The target was an HPt domain-containing protein from Flavobacteriaceae, possibly a single domain of it, with this sequence: METPNLNYIKELSGGDLAFEQNILDVLKKEFPEEYSLFNKNFEKQDYNELANNVHKIKHKISILGFKKGLTLASKFEKDLKKGDTKLYKDFINILNKIHVYLVV

The starting binder was a nanobody (VHH) of 117 residues: QLQLVESGGGLVQAGGSLRLSCTASGSTFLMGWFRQGPGKEREFVAVIYTSGGSTYYVDSVKGRFTISRDNAKNTLYLQMNSLKSEDTAVYYCAAFRFDRGKWGRYWGKGTRVTVSS

A model of the two together, with the target as the first chain:
Amino acid sequence: METPNLNYIKELSGGDLAFEQNILDVLKKEFPEEYSLFNKNFEKQDYNELANNVHKIKHKISILGFKKGLTLASKFEKDLKKGDTKLYKDFINILNKIHVYLVV
Amino acid sequence: QLQLVESGGGLVQAGGSLRLSCTASGSTFLMGWFRQGPGKEREFVAVIYTSGGSTYYVDSVKGRFTISRDNAKNTLYLQMNSLKSEDTAVYYCAAFRFDRGKWGRYWGKGTRVTVSS
């Protein structure tokens, strides 16, 4: 079962704790805005904009260590371009794990 | 894969200014500058994030250095003002990007900055 972690962020920061914390702070600032926009676009059924939102969010999914979740997000993005929302619940589950991790 | 090419290093008198450039061959999540002084470990200098343009600086350069980016040219800049002898170092461009299923950190070869008194 995949859970969020800081392994990539620690590796990329090269042991610089201030830089590591700054990366995390950027994620904490940007993710709630991206999640909120995703929900708004889902309500509008704007599938092209939803695919764009998923594209941006999947970078955060990946940097927080979700490998299977990245694959799912990429498939969801492609599905949305065809108006297919089958992976919505699975995608939201990933977003909620990230939300809890970053807020708590 | 991702290639980073720095330029702009040189010899400059204390109090002077210098502008470093780094051109990336593709898109990135963030770019930044690190430096390695004589006999020292590589240290963080400044970063700029592609989304939103947020910046972050090490305390020793705040107010003197400005990081910026031209997204159309995939080019990162570091404007260095009020240079001090302790700024003498090889400056490395760095980038983080998602590439082939994983996050990677990429480095340029570095550009030497020497600040003389």
């Amino acid at each position: 079962m995949e859970t969020p972690n800081l392994n990539y962020i620690k590796e990329l920061s090269g042991g610089d704790l201030a830089f590591e914390q700054n990366i995390l702070d950027v994620l904490k600032k940007e993710f709630p805005e991206e999640y909120s926009l995703f929900n708004k676009n889902f309500e509008k059924q704007d599938y092209n904009e939803l695919a764009n939102n998923v594209h941006k969010i999947k970078h955060k999914i990946s940097i927080l260590g979700f490998k299977k979740g990245l694959t799912l997000a990429s498939k969801f993005e492609k599905d949305l371009k065809k108006g297919d929302t089958k992976l919505y619940k699975d995608f939201i589950n990933i977003l909620n794990k990230i939300h809890v991790y970053l807020v708590v | 894969q991702l290639q980073l090419v720095e330029s702009g290093g040189g010899l400059v008198q204390a109090g002077g200014s210098l502008r470093l450039s780094c051109t990336a061959s593709g898109s990135t999540f963030l770019m930044g500058w690190f430096r390695q002084g004589p006999g020292k470990e590589r240290e963080f200098v400044a970063v700029i994030y592609t989304s939103g343009g947020s910046t972050y600086y090490v305390d020793s350069v705040k107010g003197r250095f400005t990081i910026s980016r031209d997204n159309a040219k995939n080019t990162l800049y570091l404007q260095m003002n009020s240079l001090k002898s302790e700024d003498t170092a090889v400056y490395y461009c760095a980038a983080f990007r998602f590439d082939r299923g994983k996050w990677g950190r990429y480095w340029g070869k570095g550009t030497r900055v020497t600040v003389s008194s």

The site on the target was mostly helical. It offered nonpolar and aromatic side chains (Y8, L12, A18, F19, I23, V26, I63, L70) among polar and charged ones (E11, S13, N22, E30, H55, K56, H59, S62), with G14 and D16 in a loop. Residues are numbered sequentially along each chain, not by an antibody scheme. Every structure and binding outcome here was computed rather than measured. Each round altered the best design so far, beginning with a nanobody that could not be placed reliably on the target.

Round 1 made Y49L/W103M in the binder, exchanging two aromatic residues, neither with established contacts, for smaller nonpolar ones. The variant was predicted to be affinity-lowering and was dropped. It still lacked a dependable binding position, so there were no contacts to explain the decline.

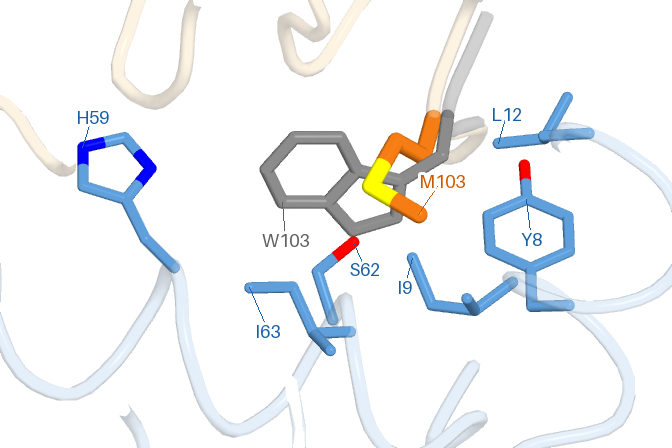
Binder substitution W103M, with the old side chain in gray, the new one in orange, and target residues Y8, I9, L12, H59, S62 and I63 in blue. Each close-up shows one of several predicted models, with close polar atoms joined by dashes; a bond that most other predictions lack is treated as absent in the text.

Round 2 tried S51E/F96I, in the binder's second and third binding loops (CDR2 and CDR3), where the old residues again had no assignable partners. The variant showed better predicted binding and became the best design so far. The nanobody now took up a defined position, with E51 against target K56 and I96 against target L12 and F19. An acid near a lysine and a compact hydrocarbon on a nonpolar patch both made chemical sense, but their contributions could not be separated.

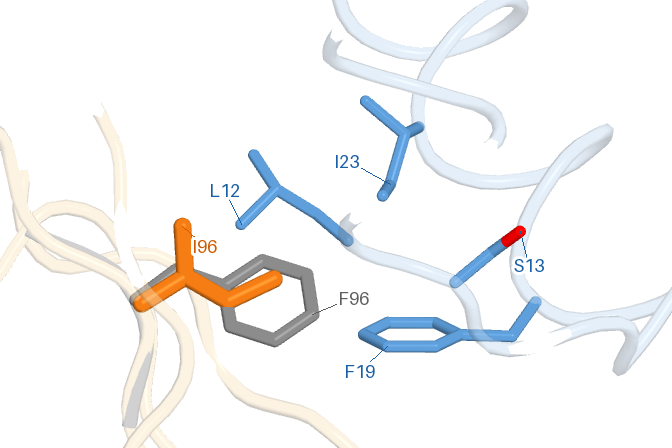
Binder F96I with target L12, S13, F19 and I23.

Round 3 introduced Y49P at the start of CDR2. The tyrosine had hydrogen-bonded to target N22 and the backbone of I23, and rested on V26. The predicted effect was a looser hold on the target, and Y49 stayed. The binding position became uncertain, plausibly because proline cannot reproduce tyrosine's reach or hydrogen bonding and also restricts the backbone.

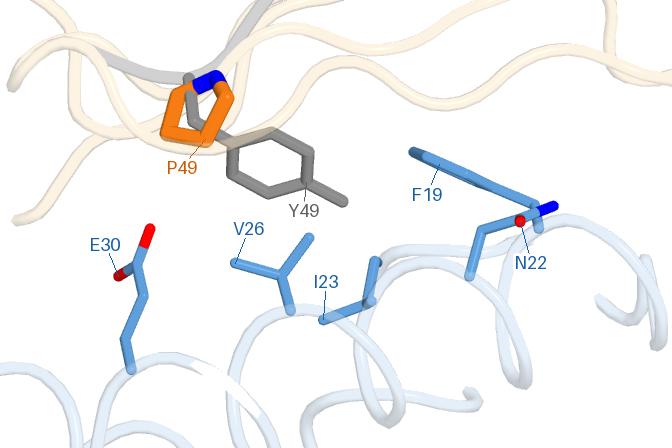
Binder Y49P with target F19, N22, I23, V26 and E30.

Round 4 tested V47F/W103N. The binder's framework residue V47 had touched target F19, while W103 in CDR3 had lain across target Y8, L12, H59, S62 and I63, hydrogen-bonding to S62. With these substitutions, the nanobody was expected to bind far worse, and both were discarded. No reliable complex emerged. Losing the broad indole ring, crowding target F19, or both could have been responsible.

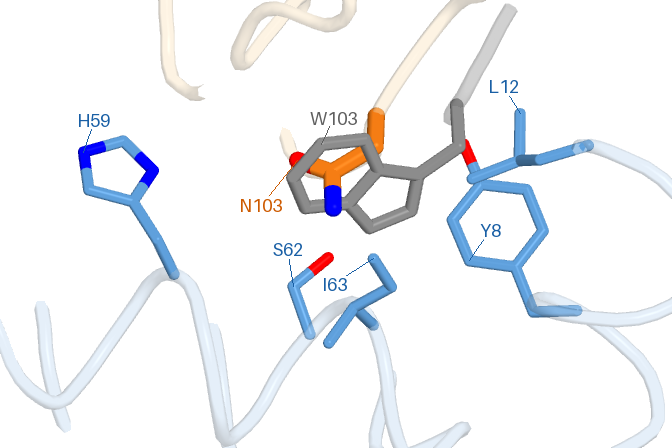
Binder W103N with target Y8, L12, H59, S62 and I63.

Round 5 made I96V, trimming one carbon from the side chain that met target L12 and F19. The predicted outcome was essentially no change in affinity, and I96 was retained. Valine still reached target L12 but no longer F19. Elsewhere, binder F29 gained contact with target H59, and binder Y49 lost its bond to the target's I23 backbone. Position 96 apparently tolerated a slightly smaller branched side chain.

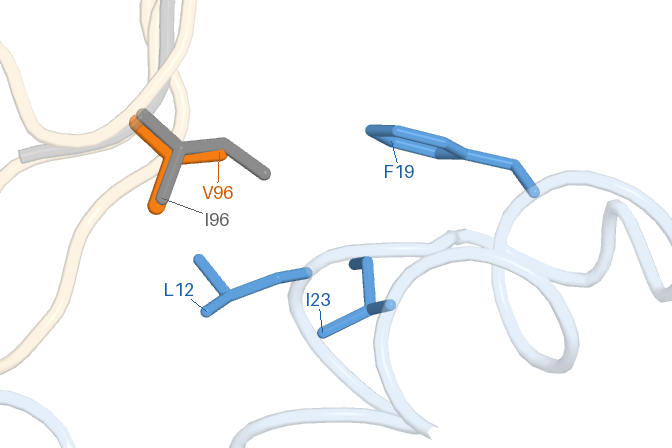
Binder I96V with target L12, F19 and I23.

Round 6 brought Y56Q/R105T. Binder Y56 had leaned on target N22, and binder R105 had touched target L12 while hydrogen-bonding to the backbone of L12 and S13. The variant was computed to be affinity-lowering and was set aside. Its placement was unresolved. Threonine was probably too short to reach the backbone as arginine had, although removing the ring at 56 may also have mattered.

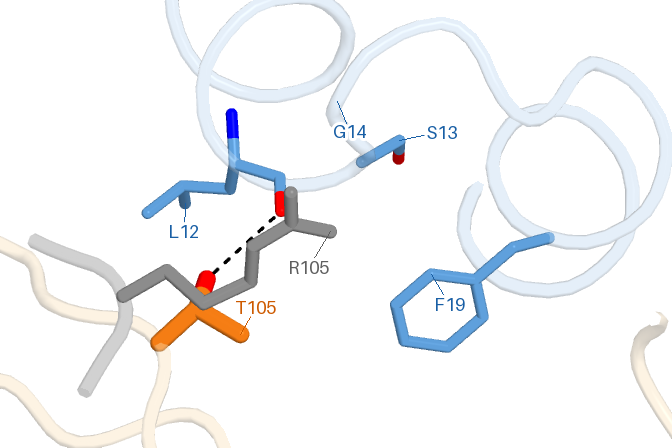
Binder R105T with target L12, S13, G14 and F19.

Round 7 made F29W in the first binding loop, CDR1, where phenylalanine had contacted target I63. The variant showed better predicted binding and was carried forward with S51E/F96I. W29 reached target I23 as well as I63, and binder F98 gained contacts with target H59 and S62. Target I23 meanwhile lost its contact with binder L30 and its backbone bond to binder Y49. The larger ring seemed to repay those losses by bridging nonpolar parts of the site.

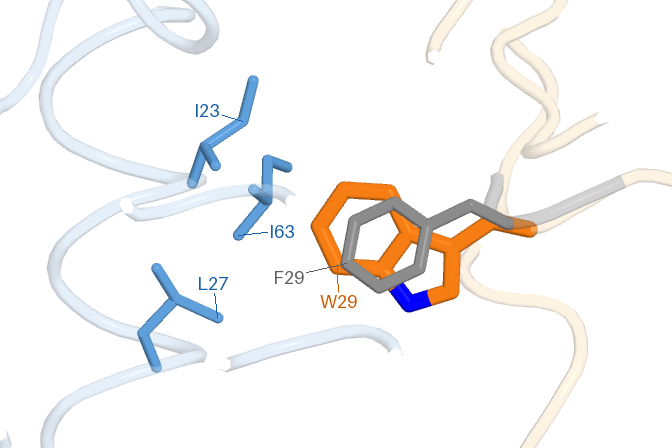
Binder F29W with target I23, L27 and I63.

Round 8 tried E51Y/W103S. By then binder E51 only grazed target K56, whereas W103 still covered target Y8, L12, H59, S62 and I63. The modelled hold on the target was far looser, and neither substitution was kept. The variant had no well-defined position. Shrinking the extensively engaged tryptophan was the likelier cause, though this pair could not establish that.

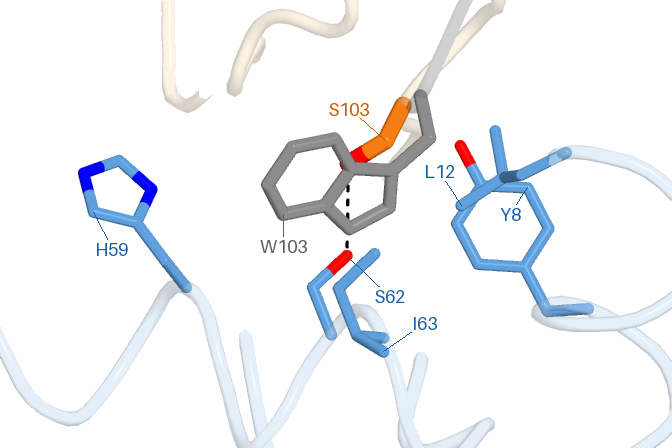
Binder W103S with target Y8, L12, H59, S62 and I63.

Round 9 introduced Y56H/I96Y, replacing the tyrosine beside target N22 and the isoleucine on target L12 and F19. With this pair in place, the nanobody was expected to bind far worse, so the best design so far stood. No trustworthy arrangement was found. Tyrosine may have been too bulky at 96, or histidine a poorer partner for target N22.

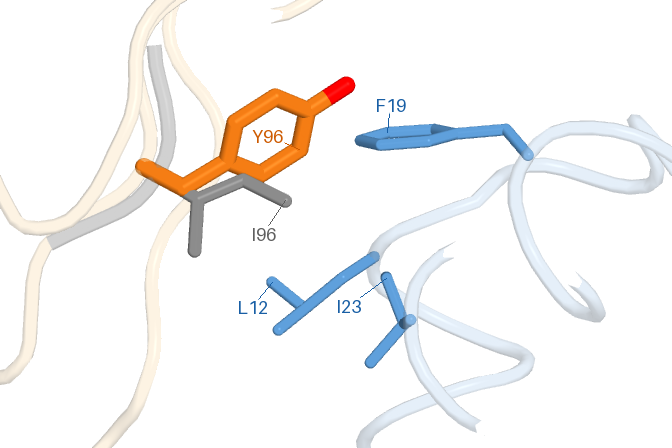
Binder I96Y with target L12, F19 and I23.

Round 10 made G52S at a CDR2 glycine that had no consistent contact with the target. The predicted outcome was a large gain of affinity, and S52 joined the best design so far. The serine only brushed target E30, too little to explain so large an effect. It may have steadied the loop, since serine allows fewer backbone conformations than glycine, while bringing a hydroxyl near the acid.

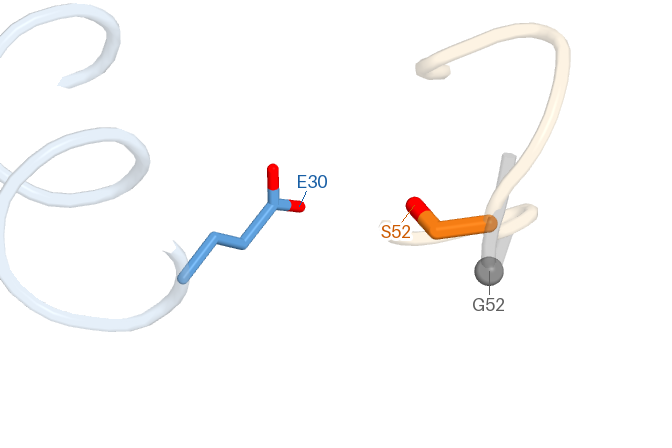
Binder G52S with target E30.

Round 11 tested L30H in CDR1, where leucine had sat against target F19. The variant was predicted to be strongly affinity-lowering and was rejected. Histidine still met target F19, binder W29 gained contact with target L27, and binder S52 formed a hydrogen bond to target E30, so the contacts alone did not explain the loss. A likely cost was taking a polar ring out of water and putting it on a nonpolar surface.

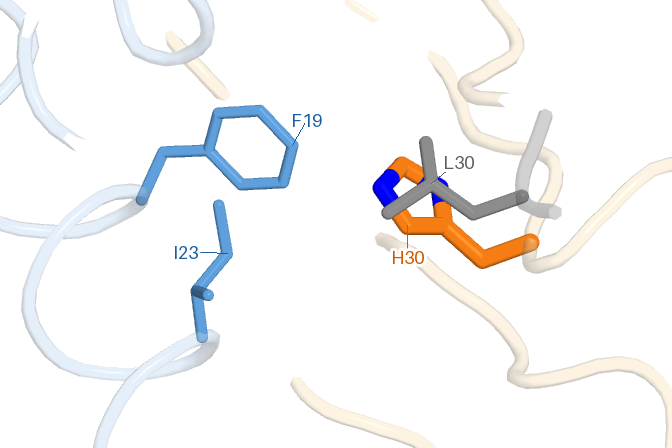
Binder L30H with target F19 and I23.

Round 12 made I96Y alone, again replacing the isoleucine on target L12 and F19. The variant showed much poorer predicted binding, and I96 remained. Tyrosine touched only target L12. Binder L30 also parted from target F19, binder W103 from target L12, and the backbone of binder F44 lost its hydrogen bond to target D16. Given that valine had been tolerated, the ring probably pushed the surfaces apart at a spot suited to a compact side chain.

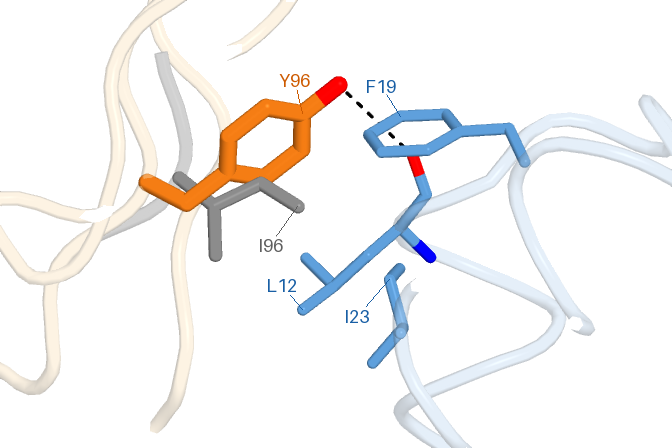
Binder I96Y beside target L12, F19 and I23.

Round 13 tried T55I/G104S. Binder T55 had no lasting target partner, and G104 lay just within reach of target L12. The predicted effect was a tighter hold, and both substitutions were kept. Neither new residue engaged the target more than its predecessor. However, binder S52 and S54 now hydrogen-bonded to target E30 and binder W29 reached target H59, while binder V47 eased away from target F19. The benefit seemed indirect, perhaps through loop shape, and could not be assigned to either substitution.

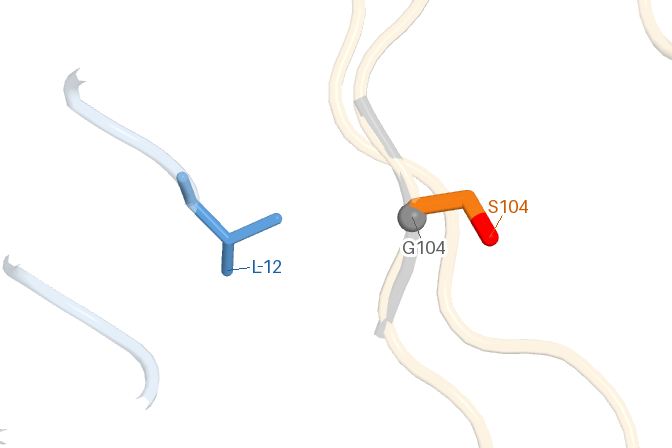
Binder G104S with target L12.

Round 14 made W103M alone, removing the indole that spanned target Y8, L12, H59, S62 and I63 and bonded to S62. With methionine there, the nanobody was expected to bind far worse, and W103 was retained. M103 stayed against target H59, S62 and I63 and made backbone hydrogen bonds to Y8 and S62, but its packing against Y8 and L12 was gone. Among other shifts, binder E51 gained a salt bridge to target K56 and binder S52 lost its bond to target E30. A flexible chain apparently could not replace the broad, rigid ring.

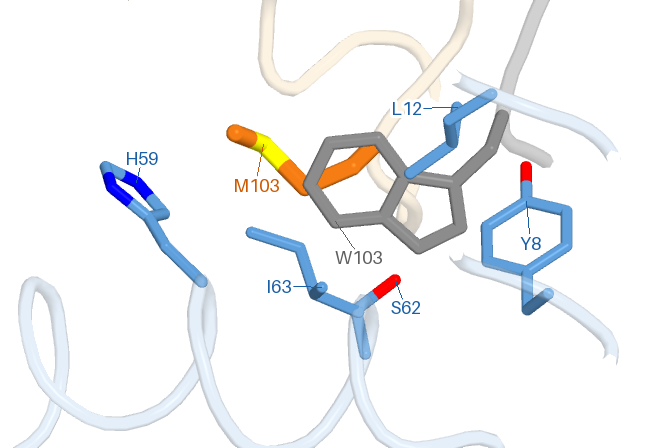
Binder W103M with target Y8, L12, H59, S62 and I63.

Round 15 replaced the same tryptophan, with the same target partners, through W103S. The predicted outcome was a large loss of affinity, and the substitution was dropped. Serine kept contact with target Y8 and L12, with a backbone hydrogen bond to Y8, but gave up H59, S62 and I63. Binder F44 also left target A18, and binder S54 lost its bond to target E30. Methionine and serine each covered one side of the patch, suggesting that tryptophan's value lay in spanning both.

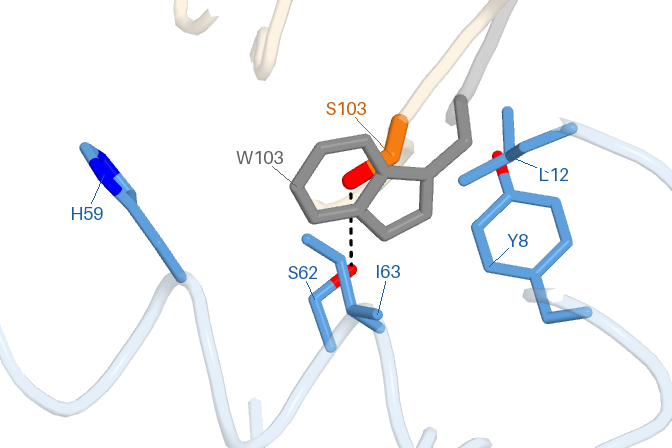
Binder W103S beside target Y8, L12, H59, S62 and I63.

Round 16 tested Y49L by itself, at the tyrosine that bonded to target N22 and rested on V26. The variant was computed to be strongly affinity-lowering and was not adopted. Leucine preserved the V26 contact but not the hydrogen bond. Binder F44 shifted from target A18 to N22, binder W29 lost target I23, and binder F34 lost target D16. Nonpolar contact alone seemed insufficient here, and tyrosine's ring and hydroxyl may have helped align the wider interface.

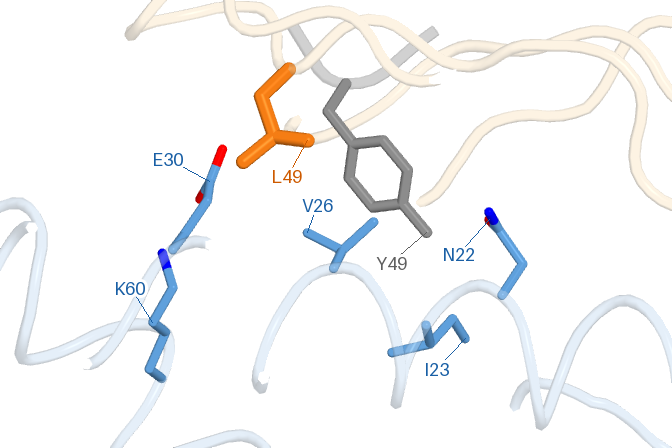
Binder Y49L with target N22, I23, V26, E30 and K60.

Round 17 combined L30H/W103Y, altering the leucine on target F19 and the tryptophan that stretched from target Y8 to I63. The modelled hold was far looser, and the pair was discarded. The nanobody could no longer be positioned with confidence. Because L30H had been very costly alone, the result said little about whether tyrosine could serve at 103.

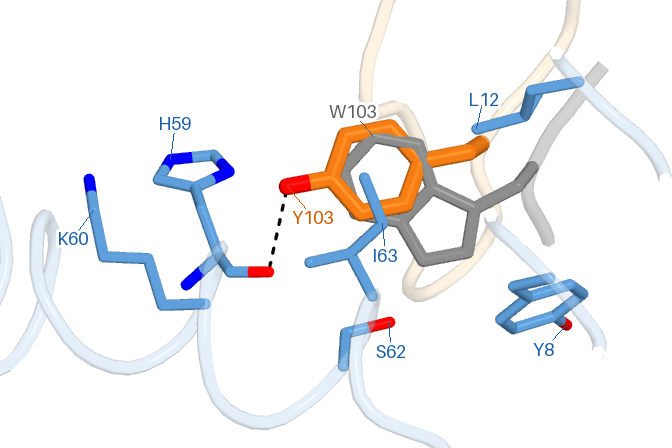
Binder W103Y with target Y8, L12, H59, K60, S62 and I63.

Round 18 made L30I/W103T at those same positions, starting from the same contacts. With both changes, the nanobody was expected to bind far worse, and neither was kept. Again no dependable complex appeared. Threonine's small size fitted the earlier losses at 103, but the altered branching at 30 may have contributed.

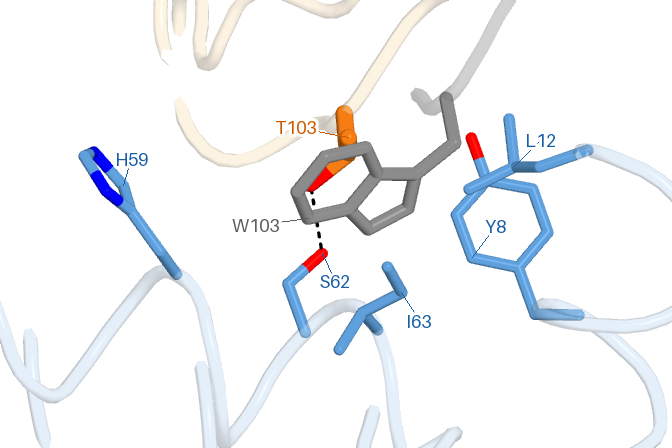
Binder W103T with target Y8, L12, H59, S62 and I63.

Round 19 introduced V47H in the framework, where valine now only skimmed target F19 and N22. The predicted outcome was a large loss of affinity, and V47 stayed. Histidine pressed against both target residues and hydrogen-bonded to N22, and binder R105 gained a bond to the target's S13 backbone. However, binder F34 lost contact with target D16, and binder F44 lost both its backbone bond to target D16 and its contact with A18. The larger, more polar residue probably made its own contacts at the expense of its framework neighbors.

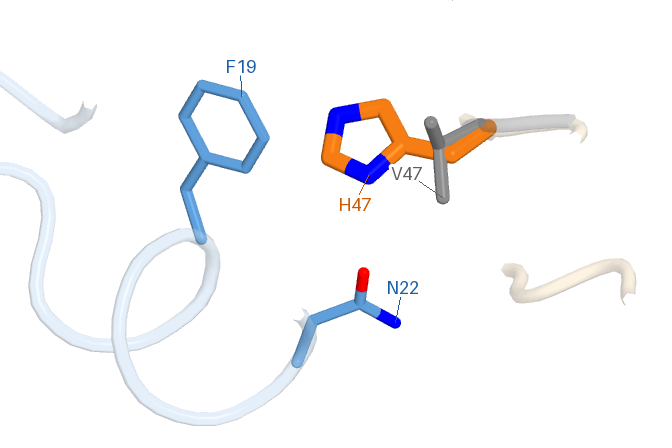
Binder V47H with target F19 and N22.

The best design overall carried F29W/S51E/G52S/T55I/F96I/G104S. It had a confidently modelled interface and was predicted to bind far better than the starting nanobody.

Its sequence was: QLQLVESGGGLVQAGGSLRLSCTASGSTWLMGWFRQGPGKEREFVAVIYTESGSIYYVDSVKGRFTISRDNAKNTLYLQMNSLKSEDTAVYYCAAIRFDRGKWSRYWGKGTRVTVSS

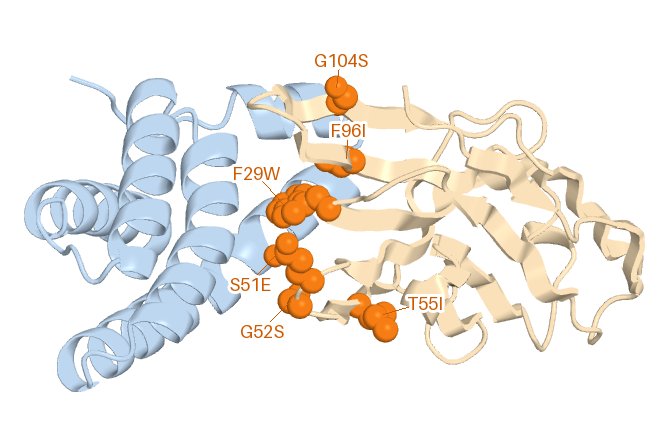
The whole final complex, with the target in pale blue, the binder in pale orange, and side chains that differ from the start as orange spheres.

Against this target, the predictions favored broad aromatic side chains over the patch around target H59, S62 and I63. The clearest case was tryptophan at binder position 103, which linked that patch to target Y8 and L12. Tryptophan at 29 extended the coverage to target I23, and binder F98 reached target L70. Around target L12 and F19, the preference was for compact nonpolar binder residues: leucine at 30, valine at 47, and isoleucine or valine at 96. These appeared to leave binder F34 and F44 free to settle against target D16, A18 and F19.

The favored design also met the site's polar groups, with binder Y49 and Y56 at target N22, binder S52 and S54 at target E30, and binder R105 at the target's L12 backbone. Of these, single substitutions supported tyrosine at 49 and serine at 52, while binder E51, I55 and S104 entered only through paired changes. The predictions argued against shrinking binder W103, replacing Y49 with leucine or proline, putting histidine at 30 or 47, or putting a ring as large as tyrosine at 96, even where such a change brought new hydrogen bonds.